Biochemist: The target is a STAS domain-containing protein from Planctomycetia.

Target sequence: MTSEDRNSGRPAVTVLRPGEQFASLFENDLDAAGLSVDYVRTLEPPRLVLDLVHVRFIGSAFLGRCVLLQKTLRARGGELRLSGLNSFGSTALSIAGLDQVIPVFATCEQAVASLG

Starting binder sequence: NSYFEMKNSKNFKKFWREILELAEEGLIRAELEDMGDYYLIRVYEPGSDDPEIFIVKKPKKNQ

Computed backbone of the complex, before any changes:
Amino acid sequence: MTSEDRNSGRPAVTVLRPGEQFASLFENDLDAAGLSVDYVRTLEPPRLVLDLVHVRFIGSAFLGRCVLLQKTLRARGGELRLSGLNSFGSTALSIAGLDQVIPVFATCEQAVASLG
Amino acid sequence: NSYFEMKNSKNFKKFWREILELAEEGLIRAELEDMGDYYLIRVYEPGSDDPEIFIVKKPKKNQ
Repeated sequence: MTSEDRNSGRPAVTVLRPGEQFASLFENDLDAAGLSVDYVRTLEPPRLVLDLVHVRFIGSAFLGRCVLLQKTLRARGGELRLSGLNSFGSTALSIAGLDQVIPVFATCEQAVASLG
Repeated sequence: NSYFEMKNSKNFKKFWREILELAEEGLIRAELEDMGDYYLIRVYEPGSDDPEIFIVKKPKKNQ
């Protein structure tokens, strides 16, 4: 049994929190906010909480990217969680059916705990 | 050319208020149209003519 290198200073869960400049996440902002396949492929372990506390608008491009990021993480045995959506964002996610596919939490702390 | 459809308007006032706040701050531009049986909302990135479209169905009156 190997008690492993998972505890060698790497976080068990990565938190990505787009800053206040990303209050509106349109397609052209997604990569700059860190929502890229290339970035999530570097995560070890491949567990990500996307904390949206500063995000006030999301659209279809953001939702599509979330699906792609989840697929990428799950291919490596990992997971995606969302937190901090406002009322608008929660409604948009529900309309798209993604709240049934990607677990959503009121707070970042709850989302992190779900992966622990 | 993506569409979002909300089956009822229970959260419409909150939804529209958030859109108006973003528009007031200059983060988006938004248009609301009452289509009779539903509301149609168009949200634009500043400088774009290609909106995100939200359709919000109204509750039935004869409940």

Every structure and effect on binding here comes from computation, not experiment.

Does the M6I, E25H variant hold on to the target more tightly?

Structural biologist: Seemingly not; its predicted grip loosens. In the starting binder, Met6 on the first strand rests against target Ile95, and Glu25 on the helix forms a salt bridge with target Arg56. The variant cannot be placed reliably. A mostly neutral histidine would probably give up that charge pairing, but either mutation could be responsible.

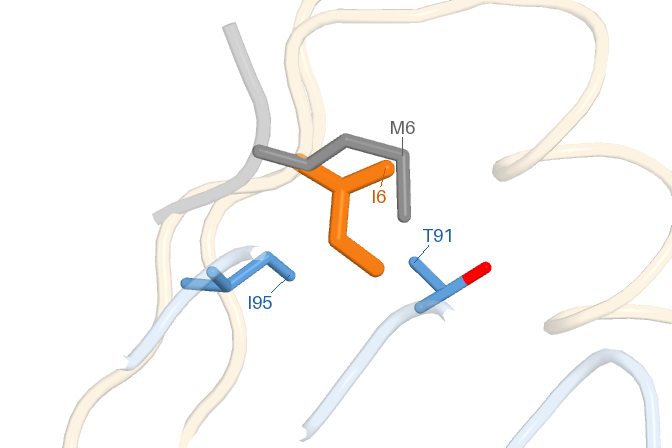
M6I overlaid on the earlier pose, with the old side chain gray, the new one orange, and target Thr91 and Ile95 blue. Dashes in these pictures mark polar contacts in a single prediction; a bond that most other predictions lack is treated as absent in the text.

Biochemist: Is K14S a stronger binder than the incumbent, our best design so far?

Structural biologist: No, it is predicted to be weaker. Lys14 on the binder's helix only grazes target Ser87, and the serine variant's position is uncertain. So slight a contact does not explain the loss.

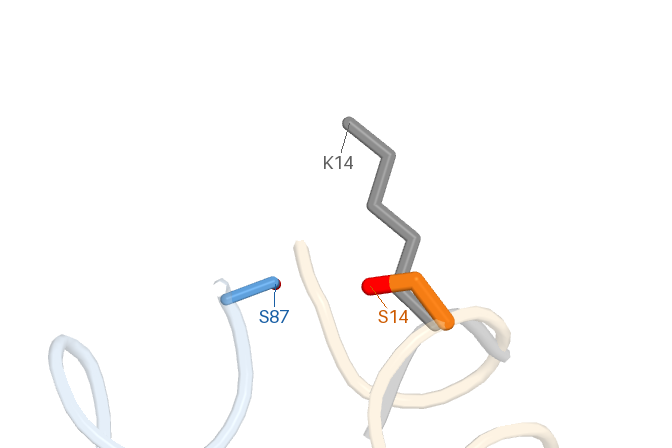
K14S overlaid on the earlier pose, beside target Ser87.

Biochemist: Suppose F15W were introduced. What would happen to binding?

Structural biologist: It is expected to weaken. The binder's helix lays Phe15 against target Phe88 and Thr91. With tryptophan, no dependable arrangement emerges, perhaps because the larger ring fits poorly against that target helix.

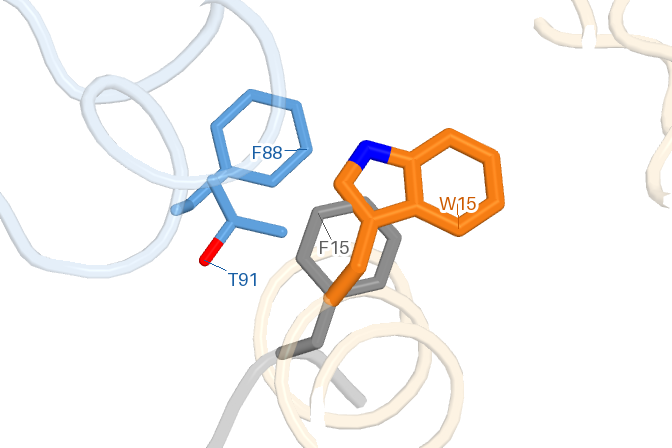
F15W with target Phe88 and Thr91.

Biochemist: Does E45Y hold on more tightly?

Structural biologist: Apparently not; the modelled grip slackens. Binder Glu45 sits in a loop, touching target Phe26 and lying near the like charge of target Asp29. Tyrosine removes that charge, yet the variant has no clear docking position. Its bulk may outweigh any relief from repulsion.

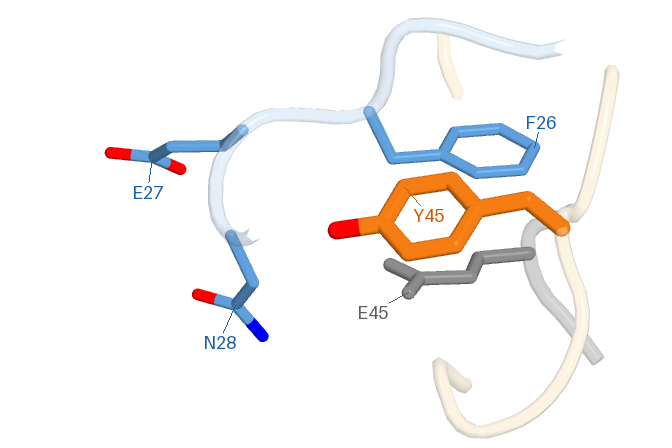
E45Y with target Phe26, Glu27 and Asn28.

Biochemist: Is E18D stronger than the incumbent?

Structural biologist: No, it is predicted to be equivalent, so the starting design stays. Either acid at this helix position lies against target Phe88, suggesting that a shorter side chain is tolerated. Binder Phe54 loses its own contact with that ring at no evident net cost.

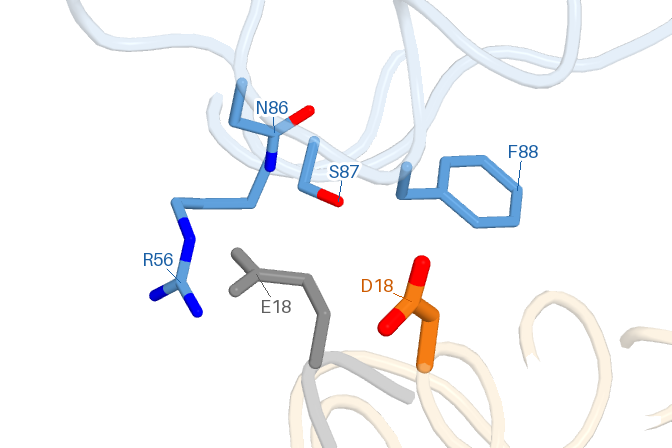
E18D with target Arg56, Asn86, Ser87 and Phe88.

Biochemist: What if E45Q and E52K were introduced together?

Structural biologist: Predicted binding weakens. Besides changing the loop beside target Phe26 and Asp29, this replaces Glu52 on the binder's fourth strand, which touches target Phe57 and Gly59 and hydrogen-bonds to the backbone and side chain of target Ser60. The new contacts are uncertain. Lysine's side chain cannot accept hydrogen bonds as glutamate's does, a plausible cause that this pair alone cannot establish.

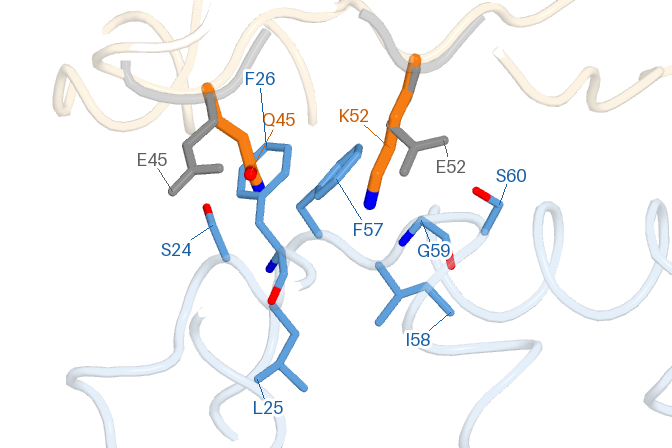
E45Q and E52K overlaid on the earlier pose, with target residues including Phe26, Phe57, Gly59 and Ser60.

Biochemist: Does the E18K, L22M variant grip more tightly?

Structural biologist: Seemingly not; its computed hold is looser. On the binder's helix, Glu18 meets target Phe88, while Leu22 meets target Arg56 and Phe57. The variant has no trustworthy placement. A positive charge near that arginine might be unwelcome, or flexible methionine might pack less firmly.

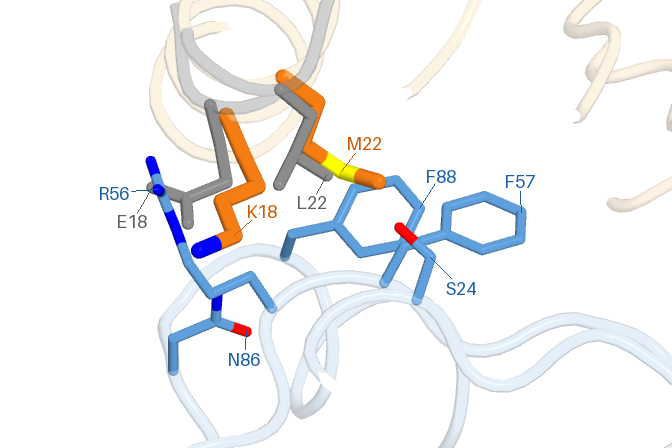
E18K and L22M overlaid on the earlier pose, with target residues including Arg56, Phe57 and Phe88.

Biochemist: Is E18L with E21D stronger than the incumbent?

Structural biologist: No, weaker in the prediction. Binder Glu18 leans on target Phe88, and its helix neighbour Glu21 just brushes target Arg56. Where their replacements sit is unresolved. Both variants that remove the acid at position 18 do worse, while aspartate is tolerated. That hints that the acid matters, although each of those variants carries a second mutation.

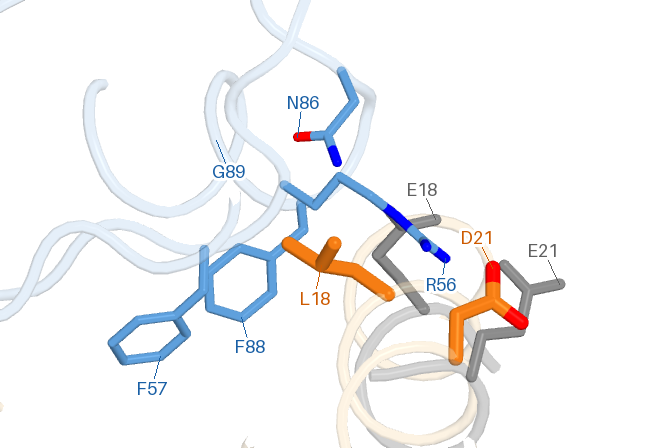
E18L and E21D overlaid on the earlier pose, with target residues including Arg56, Asn86 and Phe88.

Biochemist: Suppose the binder carried N11E. What would happen?

Structural biologist: Little change is predicted, and the starting design remains the incumbent. Neither residue at this helix position keeps a steady contact with the target, which may be why. Binder Phe4 also slips away from target Gly59 and Ser60.

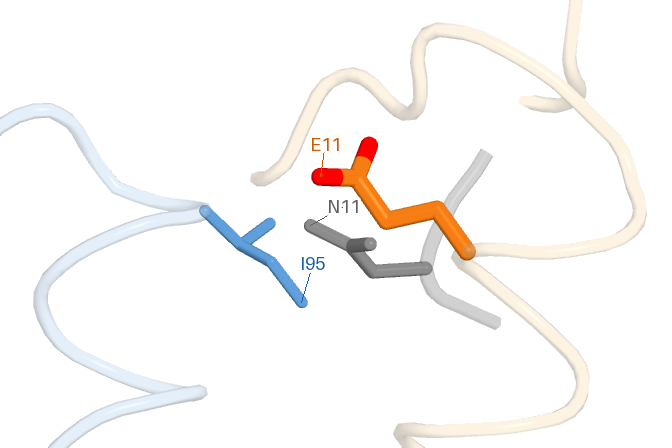
N11E near target Ile95, with the old binder overlaid on the new pose.

Biochemist: Does E45Q alone hold on more tightly?

Structural biologist: Seemingly yes; predicted binding improves, and this becomes the incumbent. The binder's loop keeps its contact with target Phe26, and Gln45 now hydrogen-bonds to target Asp29, although binder Phe4 loses touch with target Gly59. An amide of nearly the same size plausibly turns repulsion into attraction. This also points to E52K as the liability in the earlier pair.

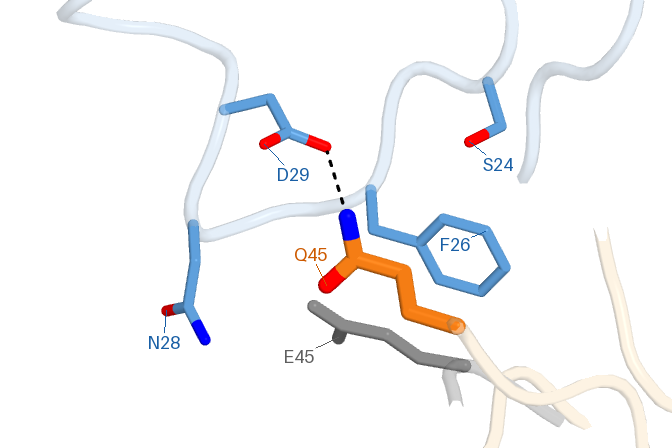
E45Q with target Ser24, Phe26, Asn28 and Asp29.

Biochemist: Is F15I, added to that design, a stronger binder?

Structural biologist: No, it is modelled as weaker. Phe15 in the incumbent touches target Phe88, and isoleucine reaches both Phe88 and Thr91. Along the helix, however, binder Lys14 trades its hydrogen bond to target Ser87 for simple packing, and binder Glu18 loses target Ser87 and Phe88. The branched side chain may seat the helix less well.

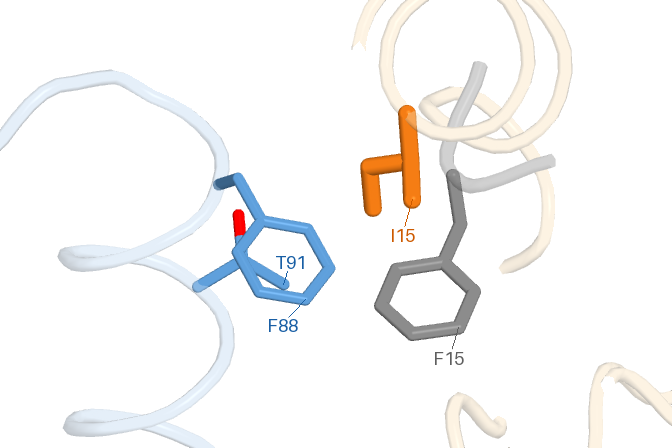
F15I with target Phe88 and Thr91.

Biochemist: Suppose L22F were introduced. How would binding respond?

Structural biologist: It is predicted to improve greatly, so L22F joins E45Q in the incumbent. Like leucine, phenylalanine on the binder's helix contacts target Arg56 and Phe57, but it also reaches target Phe88. The broader ring probably fills the space between those aromatic side chains. Elsewhere, binder Ser2 gains hydrogen bonds to target Ser60 and Ala61, while binder Phe4 leaves target Ala92 and Ile95, so the benefit may not be purely local.

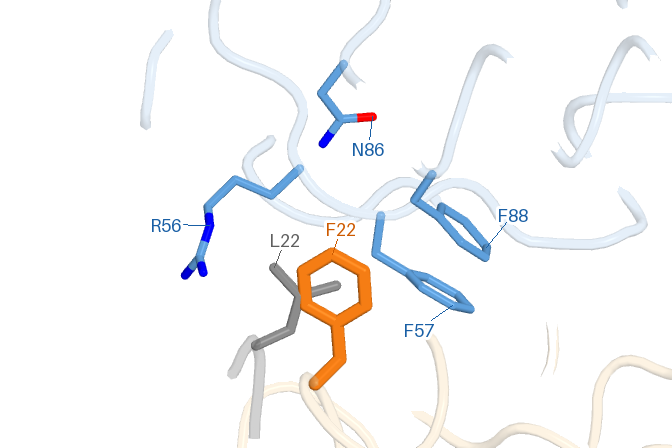
L22F with target Arg56, Phe57, Asn86 and Phe88.

Biochemist: Does the N11G, L27E variant take a firmer hold?

Structural biologist: In the prediction it does, and both mutations are kept. Leu27, in a binder loop, touches target Ser24, whereas glutamate there forms a salt bridge with target Arg56. Binder Asn11 lies against target Ile95 in the preceding design, and glycine only skims Ile95 and Thr91. Binder Gln45 also loses its hydrogen bond to target Asp29. The new charge pair is an appealing explanation, but neither mutation is seen alone.

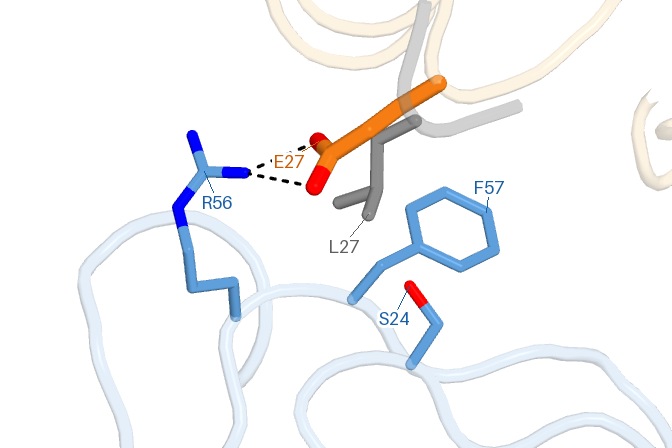
L27E with target Ser24, Arg56 and Phe57.

Biochemist: Is S2V with N8L stronger than the incumbent?

Structural biologist: Yes, it is computed to be stronger, and both loop mutations carry forward. Binder Ser2 hydrogen-bonds to target Ser60 through its backbone and side chain, and touches target Ala61. Valine gives up the side-chain bond, keeps the rest and adds packing against the target's Glu27. Binder Asn8 hydrogen-bonds to the target backbone at Ser94 and Ile95, whereas leucine has no lasting contact. Binder Glu52 meanwhile gains contact with target Gly59 and Ala61. Better packing in that region may outweigh the losses, though the credit cannot be divided.

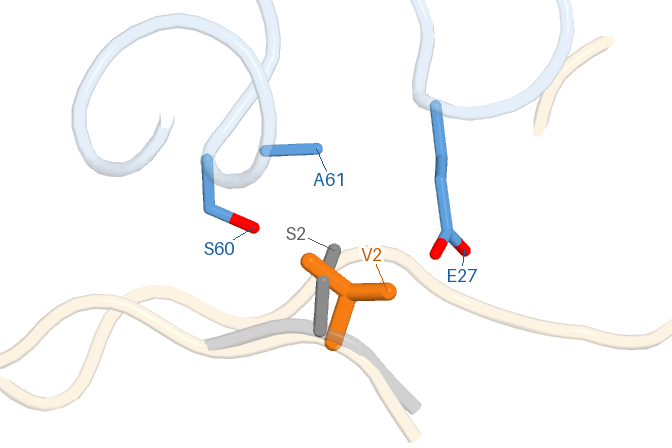
S2V with target Glu27, Ser60 and Ala61.

Biochemist: What would happen with K7E and F15Y?

Structural biologist: Binding is expected to weaken sharply. Lys7 on the binder's first strand hardly reaches target Ile95, but binder Phe15 now nestles among target Phe88, Thr91, Ala92 and Ile95. No convincing complex emerges for the variant. Burying tyrosine's hydroxyl in this largely nonpolar patch could be costly, and the charge reversal at position 7 may contribute too.

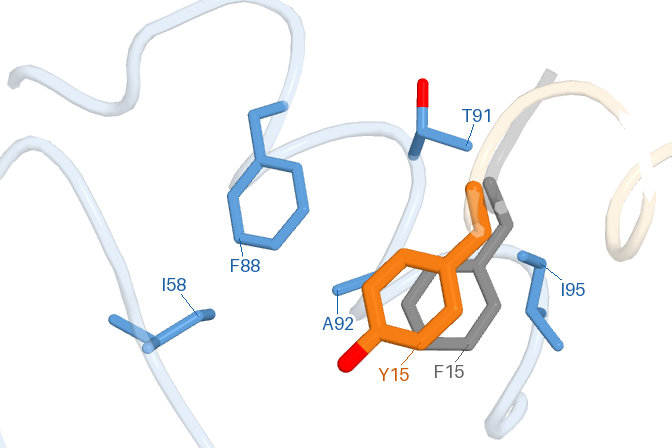
F15Y with target Ile58, Phe88, Thr91, Ala92 and Ile95.

Biochemist: Does the Y3T, I19M variant hold on more tightly?

Structural biologist: Seemingly not; its predicted grip stays similar, and neither mutation is kept. Position 3 on the binder's first strand only brushes target Ser60 either way. On the helix, Ile19 touches target Phe88, and methionine extends to target Phe57 as well. Losses elsewhere, including binder Phe15's contact with target Thr91, may offset that reach.

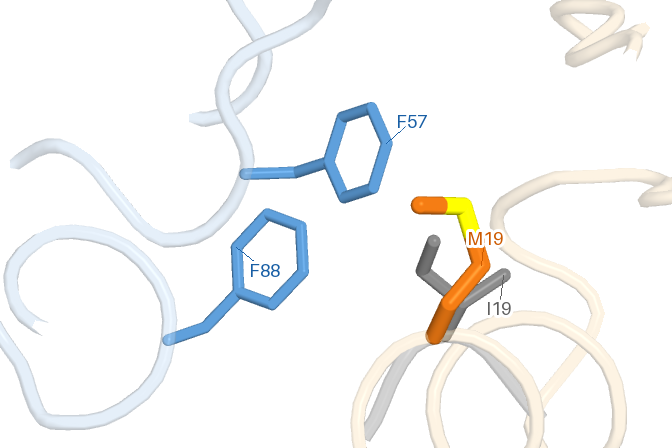
I19M with target Phe57 and Phe88.

Biochemist: Which design comes out best overall?

Structural biologist: The one carrying S2V, N8L, N11G, L22F, L27E and E45Q. It is predicted to bind far better than the start, and its interface is modelled with confidence.

Final binder sequence: NVYFEMKLSKGFKKFWREILEFAEEGEIRAELEDMGDYYLIRVYQPGSDDPEIFIVKKPKKNQ

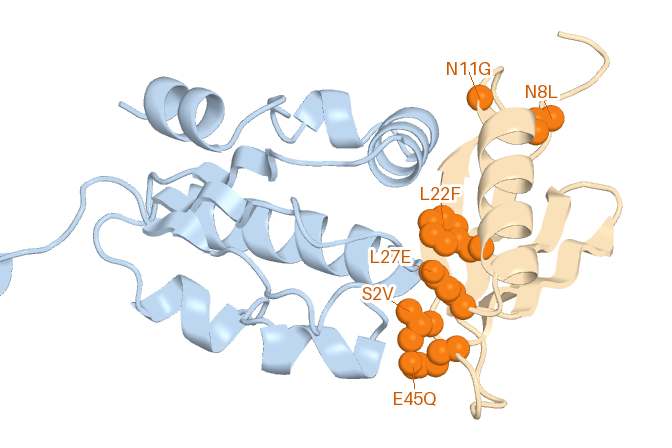
The final complex, with the target pale blue, the binder pale orange and side chains that differ from the start as orange spheres.

Biochemist: What does this target want from a binder?

Structural biologist: The predictions favor a nonpolar, largely aromatic core with polar partners around it. On the binder's helix, Phe22 spans target Phe57 and Phe88 and gives the clearest single gain, while Phe15 fits against target Phe88, Thr91, Ala92 and Ile95. From the strands, binder Phe4, Met6 and Phe54 cover the target surface around Leu63 and Ala96. Binder Ile28 and Val43 supply aliphatic packing against target Phe26 and Phe57, as Val2 does against target Ala61.

Around that core, they favor acids at binder positions 25 and 27 to pair with target Arg56, and neutral glutamine at 45 near target Asp29. Binder Glu52 accepts hydrogen bonds from the target backbone around Ser60, and binder Lys14 and Glu18 hydrogen-bond to target Ser87.

They disfavor tryptophan or isoleucine at binder position 15, serine at 14, and glutamate or tyrosine at 45. Lysine at 52, tyrosine at 15 and removing the acid at 18 or 25 also look best avoided, though that evidence comes from paired mutations.